Scientist: A tryptophan, flanked by a serine and a pair of aspartates, marks this site on aminoacrylate peracid reductase RutC. The binder is a nanobody, and numbering runs sequentially along each chain.

The target is: MPKEYINPAGVPRSPYFTRILSITKPSKLIYIAGQVPTDENSRPIHVGDIRAQFRAILDALTVQLKAVGASWDDVVFRRVYAIDVSAYVERCLRDETFPIPWSRDRPSPSTLIGVTALANPDFLIELEIAAVTAD

The starting design is: QLQLVETGGGLVKPGGSLRLSCVVSGFNIYYDSMAWVRQAPGKELEWVSSIGDGERKIYYEDSVKGRFTISTDNAKNTLYLQMSSLKPEDTAVYYCARIKYSSRRPYYDHWGQGTQVTVSS

Predicted complex (target, then binder):
Amino acid sequence: MPKEYINPAGVPRSPYFTRILSITKPSKLIYIAGQVPTDENSRPIHVGDIRAQFRAILDALTVQLKAVGASWDDVVFRRVYAIDVSAYVERCLRDETFPIPWSRDRPSPSTLIGVTALANPDFLIELEIAAVTAD
Amino acid sequence: QLQLVETGGGLVKPGGSLRLSCVVSGFNIYYDSMAWVRQAPGKELEWVSSIGDGERKIYYEDSVKGRFTISTDNAKNTLYLQMSSLKPEDTAVYYCARIKYSSRRPYYDHWGQGTQVTVSS
Repeated sequence: MPKEYINPAGVPRSPYFTRILSITKPSKLIYIAGQVPTDENSRPIHVGDIRAQFRAILDALTVQLKAVGASWDDVVFRRVYAIDVSAYVERCLRDETFPIPWSRDRPSPSTLIGVTALANPDFLIELEIAAVTAD
Repeated sequence: QLQLVETGGGLVKPGGSLRLSCVVSGFNIYYDSMAWVRQAPGKELEWVSSIGDGERKIYYEDSVKGRFTISTDNAKNTLYLQMSSLKPEDTAVYYCARIKYSSRRPYYDHWGQGTQVTVSS
């Protein structure tokens, strides 16, 4: 299952995502529902704290990846929905003390979208991922 | 490219201590489960210790309990094995490995090159 990370000439590069990820003959396509920062009873947690909310999201997605035999290096697309895009970028993405789970050398393609609301007003951020494995 | 590099092996007398390090690149160890596995001369691979779930799940093989401590430094993306009260029976090549889960059967999908630990008078 070849994976090709491509940043073509003539399109600006970014340190936060790769422009194109091309996958040949994937065996298993994995789509994971958008994750919001909740406890085991679906209640909002870390209200007002985008770093802690994003941390909880990443922990929950790690559990879901493990459940399907995948890890963060199998993630092929990330979509981030944030109430305050600047807060996400400054406190989570660009802050090197924040432990992101994906490669800084070969990050997957990603879309970052500012939204006026998420399903609960206490959610500052939501993350949707897709993964691909050989089996 | 995923890479695991062990260091810290050496020659030590019985009762001595060593700390093994495993520097990881290509993935963030905080989000994965890791193990130390050893192989004594002429013997099969033997699991020593594992760590996962953000250091909430730590396990040891019975013969090393109380003498070895597994830990991580997430800022350095580094796995450690602190070994104390070393015995000649601990002589082995020590490997760090990543544990990958598939349904209900874990396996090691990436290995380091190993570091030699020799406990001798």

How should I read the outcomes?

Colleague: Structures and outcomes alike are computed, with no measured affinities behind them. Each variant is compared with the parent, the best design so far.

Scientist: What does changing the binder's tyrosine 31 to phenylalanine do in CDR1?

Colleague: The variant ranks lower, so tyrosine stays. The change removes a hydroxyl, but neither design is placed reliably on the target, so contacts can't explain the result.

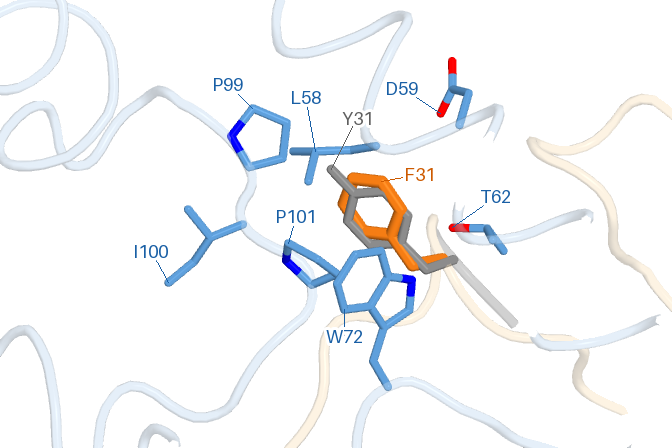
Tyrosine 31 to phenylalanine, with the old side chain gray, the new one orange, and target residues including Leu58, Trp72 and Pro99 blue. Throughout, dashed lines are the polar contacts of just the one model drawn; the description keeps to bonds found in a majority of the models.

Scientist: And aspartate 32 to phenylalanine, next door?

Colleague: The modelled interaction gets much stronger, and this becomes the parent. A definite pose emerges, with Phe32 against the target's Ser71, Trp72 and Asp73. Plausibly the ring adds packing surface while removing a negative charge unwelcome beside that aspartate.

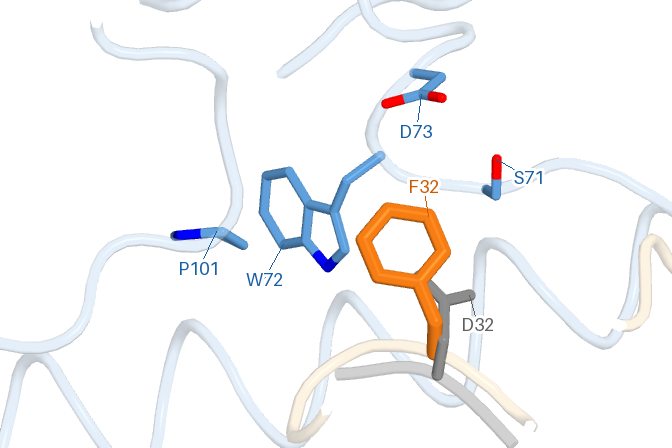
Aspartate 32 to phenylalanine, with target Ser71, Trp72 and Asp73.

Scientist: What about tyrosine 30 to lysine, in the same loop?

Colleague: That is predicted to be very harmful and is dropped. Tyr30 lies against the target's Asp59 and hydrogen-bonds to it, whereas with lysine the pose becomes uncertain. A flexible chain apparently can't replace the ring, even with a complementary charge.

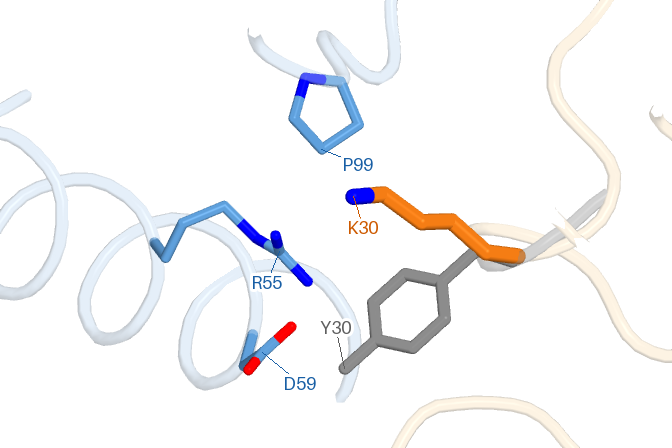
Tyrosine 30 to lysine, laid onto the parent's pose near target Arg55, Asp59 and Pro99.

Scientist: Suppose serine 33 to tyrosine in CDR1 comes with arginine 98 to tyrosine, tyrosine 101 to leucine and serine 102 to histidine in CDR3?

Colleague: The combination ranks far lower, and none of it is kept. In the parent, Arg98 forms a salt bridge with target Asp73, Tyr101 rests on target Lys66, and both serines only graze the surface. The variant has no dependable pose. Losing the bridge may matter, but no change is isolated.

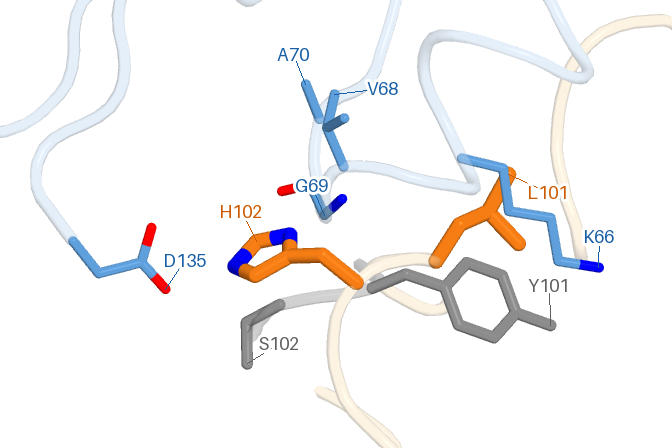
Serine 102 to histidine and tyrosine 101 to leucine, laid onto the parent's pose near target Lys66, Gly69 and Asp135.

Scientist: How about phenylalanine 32 to asparagine with tyrosine 101 to histidine?

Colleague: The modelled interaction gets weaker, so the parent stands. His101 still meets target Lys66, but Asn32 merely brushes target Ser71, giving up the ring's packing. The binder's Lys57 also comes near target Lys66, a like charge. Lost packing and repulsion could both contribute.

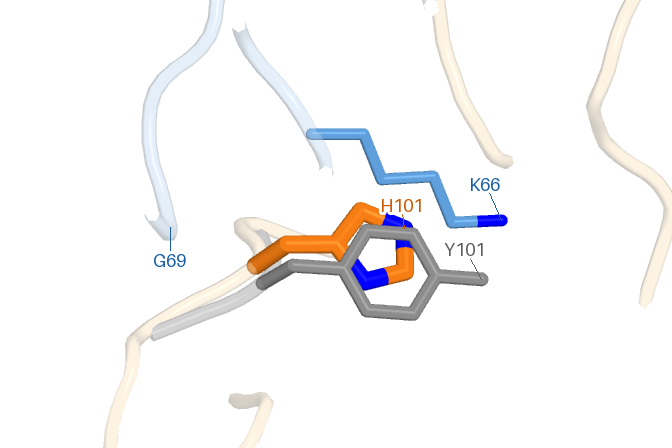
Tyrosine 101 to histidine, with target Lys66 and Gly69.

Scientist: And tyrosine 101 to phenylalanine alone?

Colleague: It is predicted to be harmless, with no real gain, and isn't adopted. Either ring lies on target Lys66, suggesting the hydroxyl is dispensable. A hydrogen bond appears between binder Ser103 and target Asp135 without evident benefit.

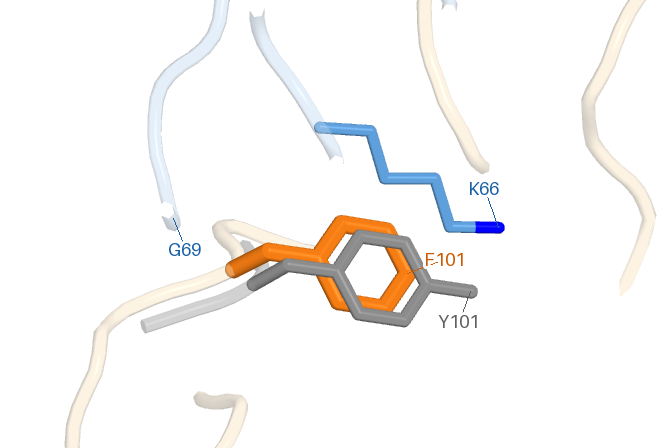
Tyrosine 101 to phenylalanine, with target Lys66 and Gly69.

Scientist: In CDR2, what comes of glycine 54 to leucine?

Colleague: This variant ranks higher and takes over as parent. Glycine makes no lasting contact, while leucine reaches the target's helical Asp59 and Thr62. It probably helps by covering their carbon atoms, since even polar residues offer some nonpolar surface.

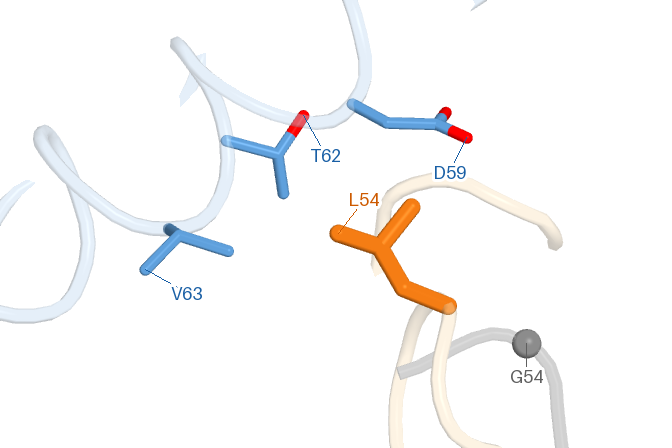
Glycine 54 to leucine, with target Asp59, Thr62 and Val63.

Scientist: What about tyrosine 31 to arginine, plus aspartate 53 to leucine in CDR2?

Colleague: Together they are predicted to be very harmful, and both are discarded. The parent's Tyr31 nestles among target Leu58, Trp72, Pro99, Ile100 and Pro101, hydrogen-bonding to the Pro99 backbone. Its Asp53 contacts target Thr62 and forms a salt bridge with Lys66. The variant can't be placed reliably. Charge in a hydrophobic patch, the missing bridge, or both could be responsible.

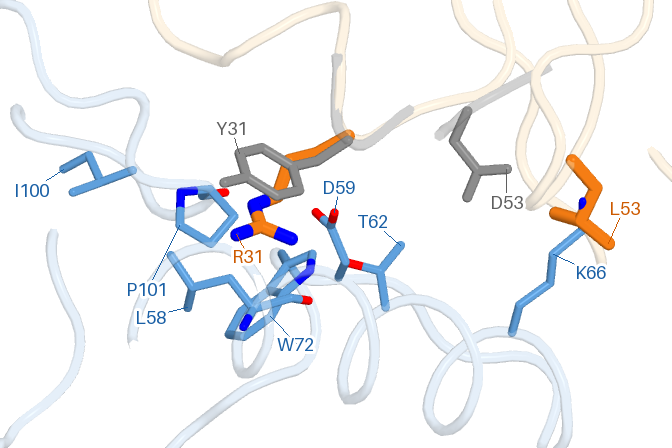
Tyrosine 31 to arginine and aspartate 53 to leucine, laid onto the parent's pose near target Leu58, Thr62, Lys66 and Trp72.

Scientist: How does tyrosine 30 to glutamate fare?

Colleague: It ranks lower, so tyrosine remains. Glu30 forms a salt bridge with target Arg55 and touches Pro99, and binder Asn28 gains a hydrogen bond to the target's Ile100 backbone. These apparently don't repay the loss of tyrosine's contacts with target Asp59.

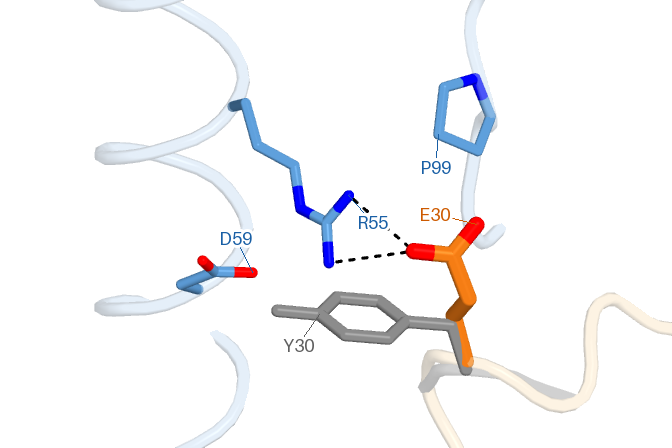
Tyrosine 30 to glutamate, with target Arg55, Asp59 and Pro99.

Scientist: Take asparagine 28 to threonine and isoleucine 29 to leucine in CDR1, aspartate 53 to glutamate in CDR2, and serine 103 to leucine in CDR3. What happens?

Colleague: The modelled interaction gets stronger, and all are carried forward. Where asparagine only skims the target, Thr28 sits against its Pro99 and hydrogen-bonds to its Ile100 backbone. Position 29 makes no persistent contact either way. The longer Glu53 keeps aspartate's contacts and adds packing against target Lys66. Leu103 trades a hydrogen bond to the target's Asp135 backbone for faint contact with its Lys28 and Val68. The closer fit at binder positions 28 and 53 may help, but the credit can't be divided.

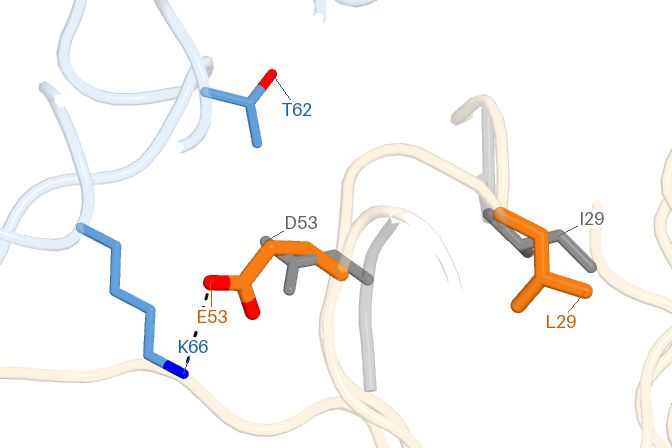
Aspartate 53 to glutamate and isoleucine 29 to leucine, with target Thr62 and Lys66.

Scientist: And tyrosine 31 to tryptophan, with arginine 56 to methionine in CDR2?

Colleague: That pair ranks far lower and is left behind. Trp31 retains tyrosine's contacts and also reaches target Arg55 and Asp59, while Met56 loses arginine's glancing touch on target Val63. The contacts don't explain so large a drop.

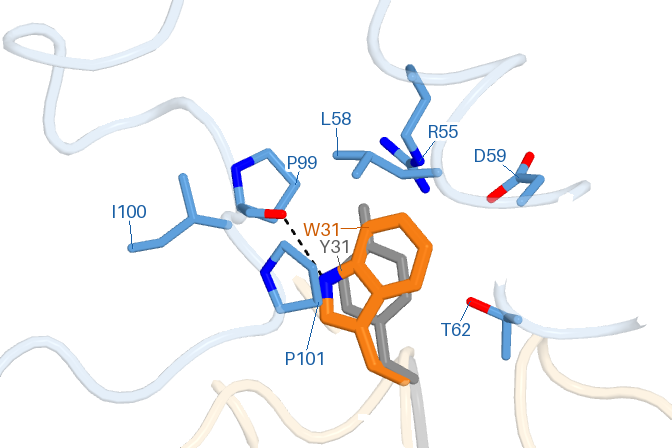
Tyrosine 31 to tryptophan, with target Arg55, Leu58, Asp59 and Pro99.

Scientist: What about tyrosine 31 to valine by itself?

Colleague: The modelled interaction gets much weaker, so Tyr31 stays. Valine still touches target Trp72 and Pro101 but loses Leu58, Ile100 and Pro99, including the backbone hydrogen bond. Binder Tyr30 also lets go of target Asp59. Valine seems too short to span the patch and support its neighbor.

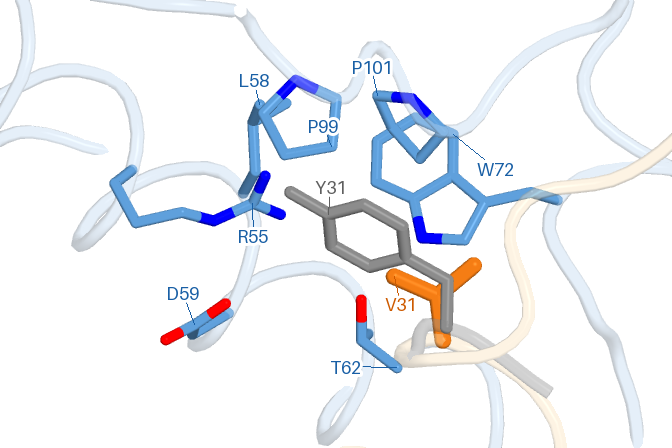
Tyrosine 31 to valine, with target Leu58, Asp59, Trp72 and Pro101.

Scientist: How does tyrosine 101 to histidine do alongside serine 102 to threonine?

Colleague: The pair is predicted to be helpful and joins the parent. As before, position 101 leans on target Lys66 and position 102 grazes Gly69, so the contacts offer no explanation. The result does hint that Asn32 is the liability in the earlier His101 variant, though the backgrounds differ.

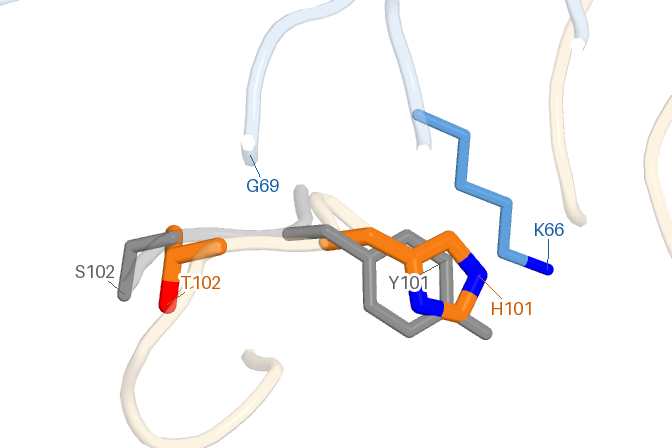
Tyrosine 101 to histidine and serine 102 to threonine, with target Lys66 and Gly69.

Scientist: And arginine 104 to lysine, in CDR3?

Colleague: It ranks about level, and arginine is retained. Both are positive and neither consistently reaches the target, which fits a neutral result.

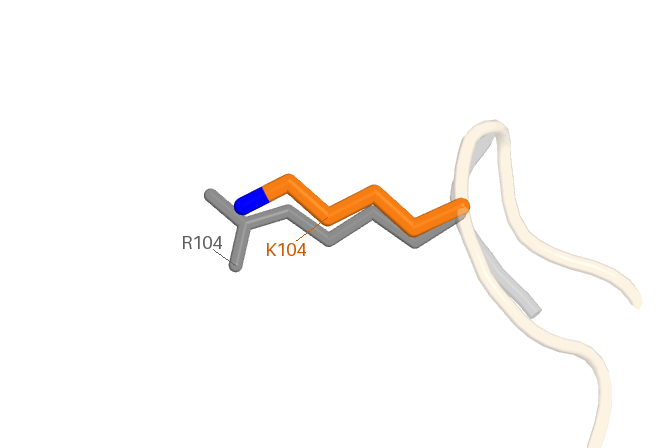
Arginine 104 to lysine, with no target residue close enough to draw.

Scientist: What does serine 33 to alanine do?

Colleague: The modelled interaction is essentially unchanged, so serine stays. Neither side chain holds a contact with the target, so the hydroxyl probably adds little.

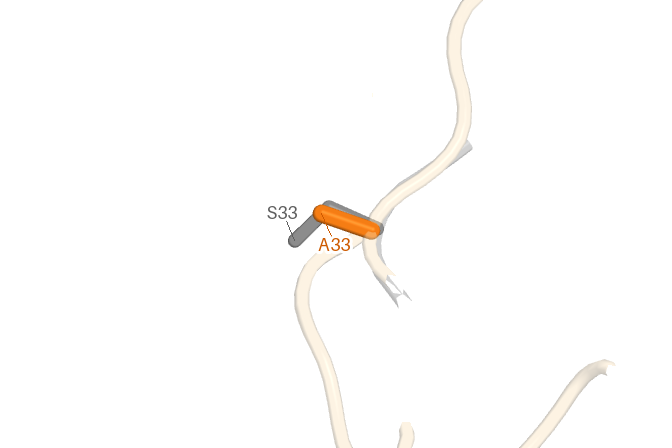
Serine 33 to alanine, with no target residue near enough to show.

Scientist: Which design is best overall?

Colleague: The one carrying Thr28, Leu29, Phe32, Glu53, Leu54, His101, Thr102 and Leu103. It ranks far higher than the start, and its interface is predicted with confidence.

Its sequence is: QLQLVETGGGLVKPGGSLRLSCVVSGFTLYYFSMAWVRQAPGKELEWVSSIGELERKIYYEDSVKGRFTISTDNAKNTLYLQMSSLKPEDTAVYYCARIKHTLRRPYYDHWGQGTQVTVSS

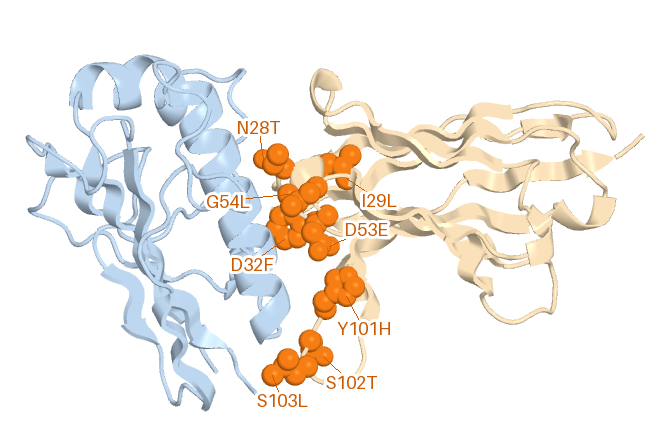
The whole final complex, with the target pale blue, the binder pale orange, and side chains that differ from the start as orange spheres.

Scientist: So what does this target want from a binder?

Colleague: The predictions favor an aromatic CDR1: Tyr30 bonding to target Asp59, Tyr31 spanning the hydrophobic patch around target Trp72, and Phe32 against target Asp73. Nearby, Thr28 bonds to the target's backbone.

In CDR2, they favor an acid at 53 to pair with target Lys66, and leucine at 54 against the helix. In CDR3, a ring at 101 meets that same lysine, while binder Arg98 and Lys100 pair with target Asp73 and Asp74, though neither bridge is tested alone.

They disfavor a charge of either sign at binder position 30, aspartate or probably asparagine at 32, and replacing Tyr31, since every variant that does so ranks lower, even one with added contacts.